# How a nanobody's loops meet the PqqD surface

## The starting interface

The target was the bacterial coenzyme PQQ synthesis protein D (PqqD), a small protein that works in the biosynthesis of the cofactor pyrroloquinoline quinone. The binder was a nanobody, a single antibody domain that reaches its target mainly through three loops, CDR1 to CDR3.

Target sequence: MPIRKQGIFVQDIGRETLLYSARERVFHVLNATAKFIWELCDGEHSIEDIEQAVRDNFSMTREYDIAGDVQRTLKFFISKGLLEN

Starting nanobody: QVQLQESGGGLVQAGGSLRLSCAASGNISNIVAMGWYRQAPGKERELVAGIISSGSTVYADSVKGRFTISRDNAKNTVYLQMNSLKPEDTAVYYCAVLKYSDGLTGVDKEYWGQGTQVTVSS

Computed backbone of the complex, before any changes:
Amino acid sequence: MPIRKQGIFVQDIGRETLLYSARERVFHVLNATAKFIWELCDGEHSIEDIEQAVRDNFSMTREYDIAGDVQRTLKFFISKGLLEN
Amino acid sequence: QVQLQESGGGLVQAGGSLRLSCAASGNISNIVAMGWYRQAPGKERELVAGIISSGSTVYADSVKGRFTISRDNAKNTVYLQMNSLKPEDTAVYYCAVLKYSDGLTGVDKEYWGQGTQVTVSS
């Protein structure tokens, strides 16, 4: 169950979301779908739960590999040190 | 691909000023943020300042009030005005550009310049 690290500042700026990690000393920019996934990294959602939530809220777009996009996004968060463990 | 050309580094006395520039060229569509990082010897690379496509900015605490980031959208160029320089600001300064990845979720893909040395002597 993915869990956001503490100390990650979130600021919505128009259609984009800024994540700033003072500890990692970097910032990242997320679109609306990536922000949606980020908010579900609360320790209460499995990866499958996150995939289903994305399908339920963003399935109106064309042919996307939602499972692949979610997994890629979670790997991005892990690789940038934004998630616990 | 995105190519980044930094300029404006050099040697300056403490209390002095420098202005860094970074011009982006190549595949510059969908740039969502530009910024500056720095790395001093024996330290990890750290964010100095960033500017996102909306014009909003972020600064490291250590440079607030002394450094100002700005962007010329017509030239795809980002600037860092560095005032009241301290020896602790000595580092290689890297320009960075962020673009969204392809797909439904947009997370950043990073492109980096070669770096420009800033040395602040007392």
């Amino acid at each position: 169950m993915p869990i956001r690290k503490q100390g990650i500042f979130v600021q919505d700026i128009g259609r984009e979301t800024l994540l700033y990690s003072a500890r990692e000393r970097v910032f990242h920019v997320l679109n609306a779908t990536a922000k949606f996934i980020w908010e579900l990294c609360d320790g209460e959602h499995s990866i499958e739960d996150i995939e289903q939530a994305v399908r339920d809220n963003f399935s109106m777009t064309r042919e996307y590999d939602i499972a692949g996009d979610v997994q890629r996004t979670l790997k991005f968060f892990i690789s940038k040190g934004l998630l616990e463990n | 691909q995105v190519q980044l050309q930094e300029s404006g580094g050099g040697l300056v006395q403490a209390g002095g000023s420098l202005r860094l520039s970074c011009a982006a060229s190549g595949n510059i569509s969908n740039i969502v943020a530009m910024g500056w990082y720095r790395q001093a010897p024996g330290k990890e690379r750290e964010l100095v300042a960033g500017i996102i496509s909306s014009g909003s900015t972020v600064y490291a605490d250590s440079v607030k009030g002394r450094f100002t980031i700005s962007r010329d959208n017509a030239k795809n160029t980002v600037y860092l005005q560095m005032n009241s320089l301290k020896p602790e600001d000595t580092a290689v300064y890297y320009c960075a550009v962020l673009k969204y990845s392809d797909g439904l979720t947009g997370v950043d893909k990073e492109y980096w310049g070669q770096g420009t040395q800033v040395t602040v002597s007392s």

Structures and outcomes alike were computed, not measured, so every verdict below is a prediction, and whether any of these designs binds is unknown. Each trial altered the best design so far, and a change was kept only if it ranked better.

In the starting model, the nanobody lay across a target strand running from R25 to L30, the N31 loop beyond it, and a helical face that included T33, T73, F76 and K80. CDR1 placed V32 against V29 and A33 against F27. In the framework, E46 formed a salt bridge with R25, while L47 packed against Y20 and F27. In CDR2, I52 and S56 touched I13, and S53 hydrogen-bonded to E16. CDR3 covered the most ground: Y100 lay against V29, L30 and N31, L104 sat by T33 and Y64, V107 met F76, D108 hydrogen-bonded to H28 and to the backbone of V29, and E110 paired with K80.

## CDR3 across the strand and helices

Trial 1 joined two substitutions in CDR3, L104→F + V107→L. The pair gave a predicted gain and became the best design so far. L104 had touched the target's T33 and Y64; F104 kept those contacts and added V54, F58, I66 and D69. L107 held on to F76 and also reached T73. Two larger hydrophobic side chains probably covered more of this largely nonpolar surface, although the trial could not divide the credit between them. The gain came despite the loss of the hydrogen bond from S53 to E16 and of the backbone pairing between G106 and N31.

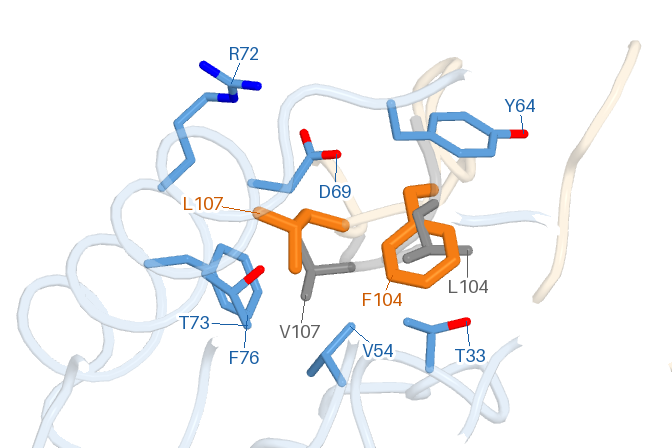
Close-up of L104→F + V107→L, with the old side chains in gray, the new ones in orange and the target's residues, including T33, V54, Y64, T73 and F76, in blue. Each close-up shows one of several predicted models, with close polar atoms joined by dashes; the text goes by what most predictions agree on, which may be fewer bonds.

Trial 2 changed two more CDR3 residues, L98→F + T105→I. The result was a predicted loss, and the best design so far stood. F98 still packed against the target's F27, much as L98 had. T105 had hydrogen-bonded to T73, and its backbone to N31; I105 had neither bond, though it gained packing against I37, D69 and T73. A likely factor is that isoleucine's side chain cannot hydrogen-bond, but the two substitutions were not tested apart.

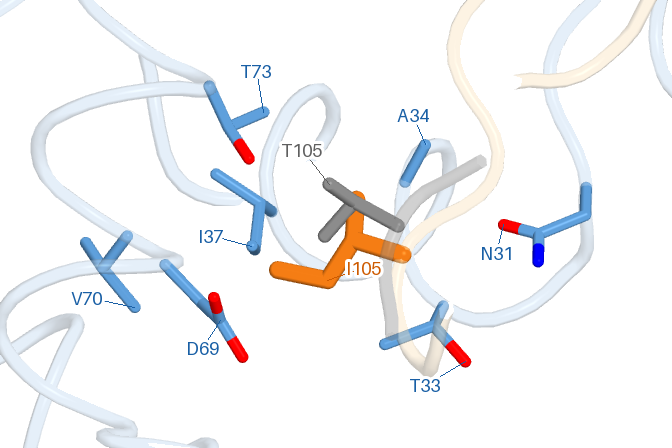
Close-up of T105→I, with target residues N31, T33, A34, I37, D69, V70 and T73.

Trial 3 returned to position 104 with F104→Y, which adds a single hydroxyl group to the ring. It came out behind in the prediction and was dropped. F104 had been surrounded by the target's T33, V54, F58, Y64, I66 and D69, whereas Y104 kept packing only against Y64 and D69. Its backbone still hydrogen-bonded to N31 but no longer to T33. The added polar group probably suited these mostly nonpolar surroundings less well.

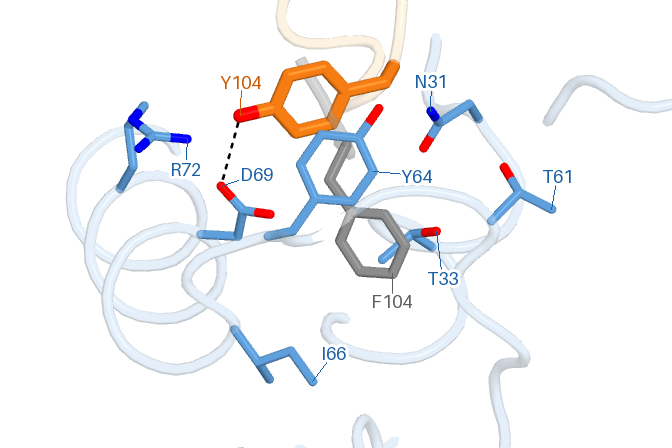
Close-up of F104→Y, with target residues N31, T33, T61, Y64, I66, D69 and R72.

Trial 4 tested D108→M, exchanging a charged side chain for a flexible, nonpolar one. This too was a predicted loss, and D108 stayed. The aspartate had hydrogen-bonded through its side chain to the target's H28 and to the backbone of V29. M108 packed against both residues but made neither hydrogen bond, and that is the likeliest reason for the drop.

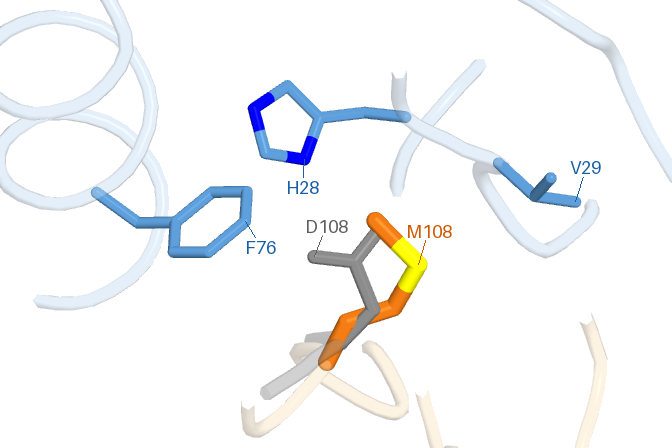
Close-up of D108→M, with target residues H28, V29 and F76.

Trial 5 moved to the part of CDR3 that faced the strand, with Y100→L. It came out ahead in the prediction and was carried forward as the best design so far. Y100 had packed against the target's V29 and N31 and hydrogen-bonded to the backbone of N31. L100 gave up that bond and settled against E16, V29 and L30. A compact, nonpolar side chain probably matched V29 and L30 better. Contacts also shifted elsewhere: I52 and V58 now touched F27, and the backbone of Y59 hydrogen-bonded to Y20, while the framework residues E46 and L47 lost contacts with R25.

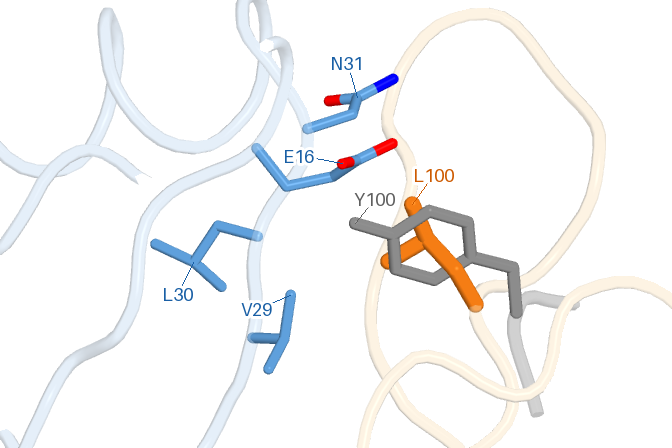
Close-up of Y100→L, with target residues E16, V29, L30 and N31.

## The CDR2 edge and the CDR3 turn

Trial 6 tried Y59→W at the edge of CDR2. The larger aromatic residue brought a predicted loss and was not kept. Y59 had contributed a backbone hydrogen bond to the target's Y20; W59 made no steady contact with the target. The salt bridge between E44 and R25 also disappeared, yet Y37, E46 and L47 regained framework contacts, so the contacts alone do not settle why the design fell back.

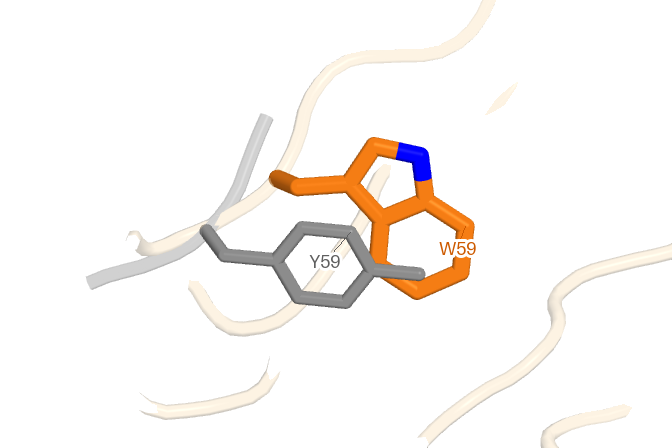
Close-up of Y59→W, where no target residue is close enough to be drawn.

Trial 7 came back to position 104 with F104→N, a smaller and polar side chain. It was another predicted loss, and F104 remained. N104 kept the backbone hydrogen bonds to the target's N31 and T33, but its packing moved to M60 and Y64, away from T33, V54, F58 and D69. With the backbone bonds intact, the likelier cause is the exchange of a large nonpolar ring for a small polar group.

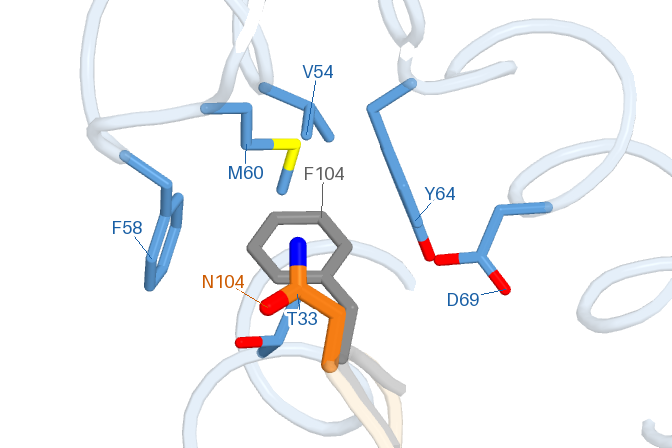
Close-up of F104→N, with target residues T33, V54, F58, M60, Y64 and D69.

Trial 8 put a large side chain where there had been none, with G106→Y. The predicted loss was large, and the glycine stayed. The backbone of G106 had been hydrogen-bonded to the target's N31; Y106 lost that link and merely packed against the same residue. Glycine leaves room for two backbones to come close, and the bulk of tyrosine probably interfered.

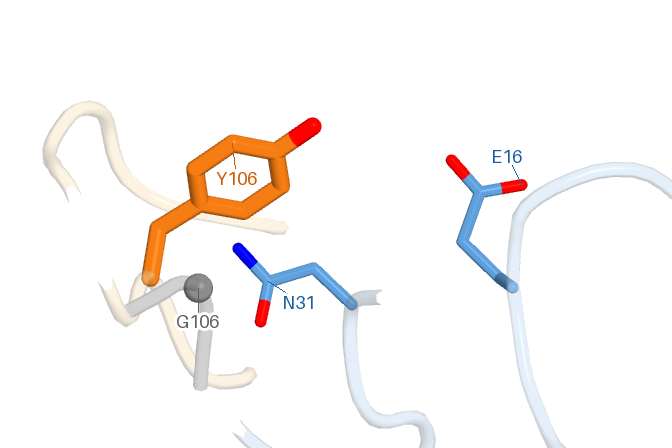
Close-up of G106→Y, with target residues E16 and N31.

## Position 58 in CDR2

Trial 9 replaced a small nonpolar residue with the largest aromatic one, V58→W. It fell far behind in the prediction, leaving the best design so far unchanged. V58 had packed against the target's Y20 and F27, but W58 touched only Y20. Nearby, I52 lost its contact with F27 and Y59 its backbone hydrogen bond to Y20. The side chain was probably too large for this spot.

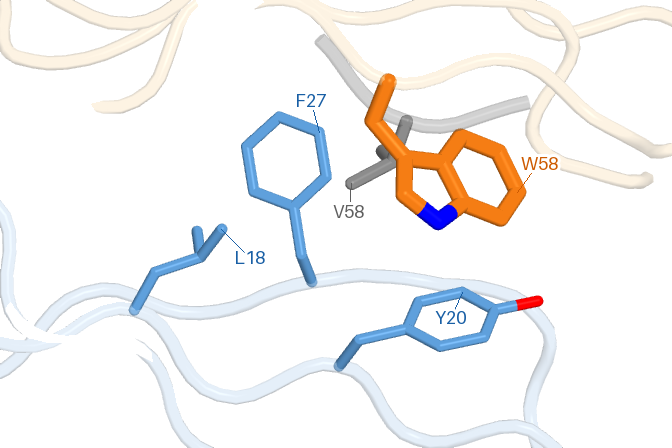
Close-up of V58→W, with target residues L18, Y20 and F27.

Trial 10 kept the side chain small but gave it a charge, V58→D. This was again a large predicted loss, and V58 was retained. D58 had no steady contact with the target, and L47 and I52 also lost packing against Y20 and F27 respectively. A negative charge probably fitted poorly beside two aromatic residues.

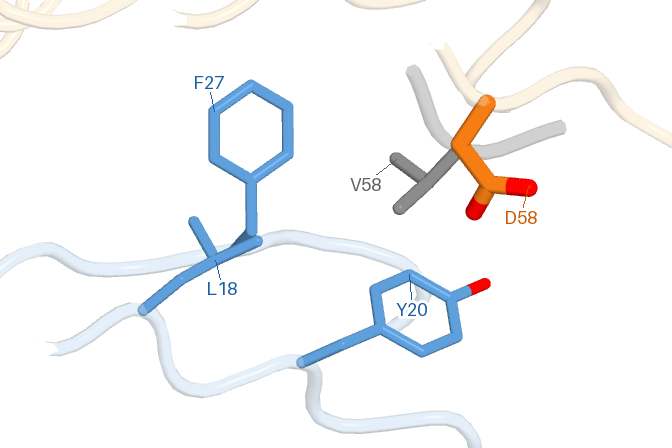
Close-up of V58→D, with target residues L18, Y20 and F27.

## Paired changes in CDR3 and CDR2

Trial 11 altered two neighbours in CDR3, L107→A + D108→Y. Together they produced a large predicted loss and were set aside. L107 had packed against the target's T73 and F76, while D108 had hydrogen-bonded to H28 and V29. The model did not place either new residue reliably, so the contacts cannot explain the fall or show which change mattered more.

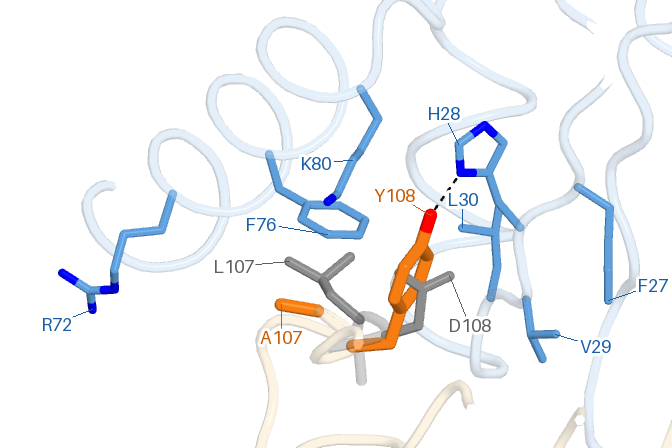
Close-up of L107→A + D108→Y, with target residues including H28, V29, F76 and K80.

Trial 12 paired two CDR2 substitutions, G50→L + Y59→S. The design dropped far behind in the prediction, and neither change was kept. G50 had made only slight contact with the target's F27, against which L50 packed. That gain came with losses: A33 left F27, L47 left Y20, I52 left L18, and the backbone hydrogen bond from position 59 to Y20 was gone. The added bulk at position 50 may have disturbed its neighbours, but the pair was not separated.

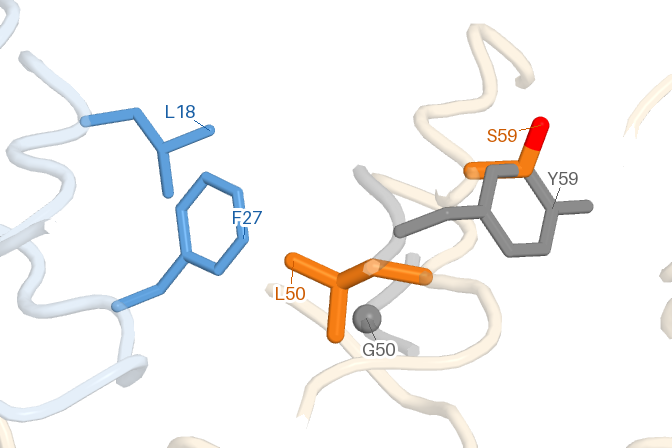
Close-up of G50→L + Y59→S, with target residues L18 and F27.

Trial 13 tested another CDR3 pair, L107→S + D108→Y. It also gave a large predicted loss, so L107 and D108 stayed. S107 still touched the target's F76 but not T73. Y108 kept a hydrogen bond to H28 and packed against H28, F76 and K80, yet both hydrogen bonds between D108 and V29 were missing. A short polar residue in place of leucine and the loss of the aspartate's charge may each have contributed.

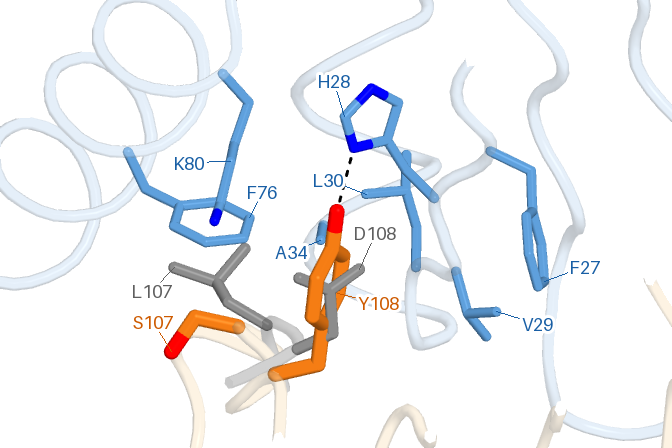
Close-up of L107→S + D108→Y, with target residues including H28, V29, F76 and K80.

## CDR2 and CDR3 side chains at close range

Trial 14 made a small cut in CDR2, I52→V. It was a predicted gain, and the result became the best design so far. V52 kept its packing against the target's I13 and L18 but lost F27. Elsewhere, S56 gained a hydrogen bond to Q11 and L98 a contact with H28. The slightly smaller side chain may simply have fitted better, though the contacts explain the gain only in part.

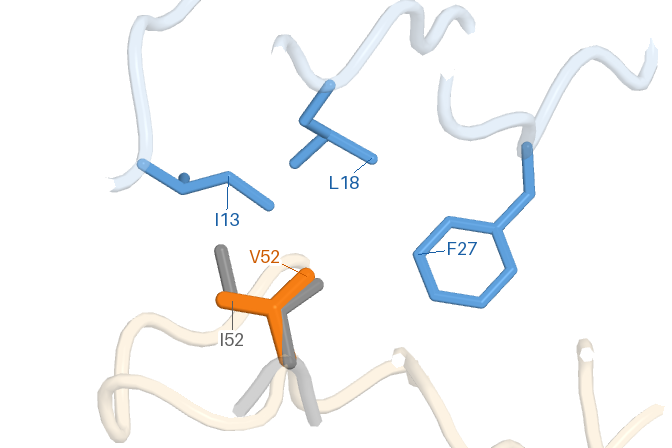
Close-up of I52→V, with target residues I13, L18 and F27.

Trial 15 combined one substitution from each loop, S56→Q + L107→Y. The prediction barely moved, and the best design so far was left as it was. Q56 kept the hydrogen bond to the target's Q11, and Y107 still packed against T73 and F76. The similar contacts fit the level result, although opposing effects of the two changes cannot be excluded.

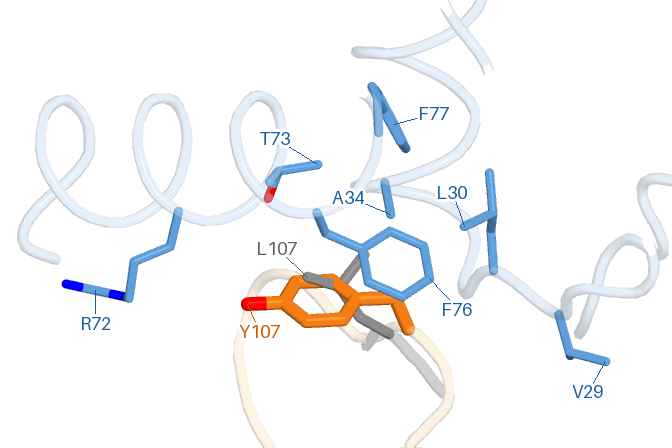
Close-up of L107→Y, with target residues including A34, R72, T73 and F76.

Trial 16 swapped one branched nonpolar residue for another, L100→I. The two designs were about level in the prediction, and L100 was retained. I100 still packed against the target's V29 and L30 but exchanged E16 for N31. Since the side chains are alike in size and polarity, a similar result is unsurprising.

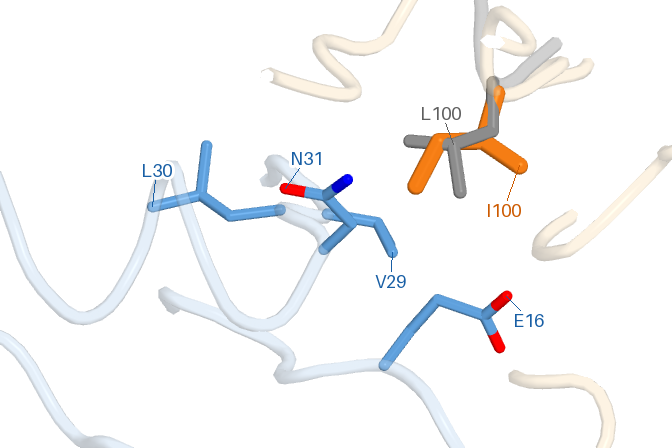
Close-up of L100→I, with target residues E16, V29, L30 and N31.

## The complete interface and its lessons

The overall best was the design from trial 14, which carried L104→F, V107→L, Y100→L and I52→V and was predicted to be far better than the start.

Final nanobody: QVQLQESGGGLVQAGGSLRLSCAASGNISNIVAMGWYRQAPGKERELVAGIVSSGSTVYADSVKGRFTISRDNAKNTVYLQMNSLKPEDTAVYYCAVLKLSDGFTGLDKEYWGQGTQVTVSS

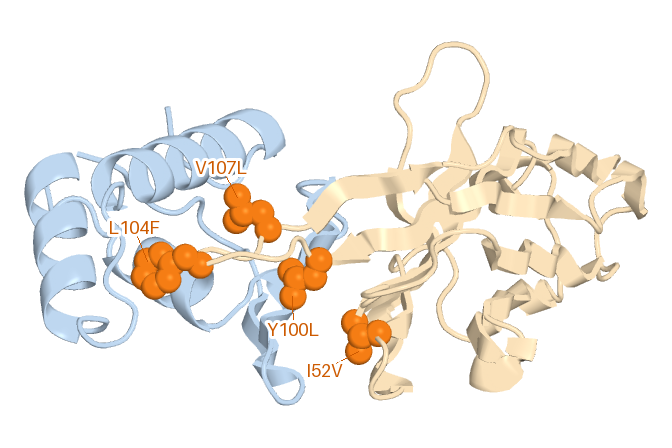
The whole final complex, with the target in pale blue, the binder in pale orange and the side chains that differ from the start as orange spheres.

The predictions favor a binder that meets this target with nonpolar side chains in CDR3 and compact ones in CDR2. Position 104 favored phenylalanine near T33, V54 and F58; tyrosine and asparagine both fell behind. Position 100 favored leucine or isoleucine against V29 and L30, over tyrosine. At 107, leucine beside T73 and F76 appeared in the best design, and tyrosine held level within a pair; alanine and serine were tried only alongside D108→Y, so their poor showing is less certain.

Polar contacts mattered too. D108 was favored over methionine for bonding to H28 and V29, while tyrosine there was seen only in losing pairs. G106 should stay free of a bulky side chain so that its backbone can meet N31. T105 is worth keeping for its bond to T73, though its replacement was tested only with L98→F.

In CDR2, small nonpolar residues suited the surface: valine at 58, where both bulk and charge were heavily penalized, and valine at 52, slightly ahead of its larger relative isoleucine in size but clearly ahead in rank. Y59 was best left alone, since tryptophan fell behind and serine failed in a pair. The salt bridges from E44 to R25 and from E110 to K80 look sensible on grounds of charge, but neither glutamate was itself varied.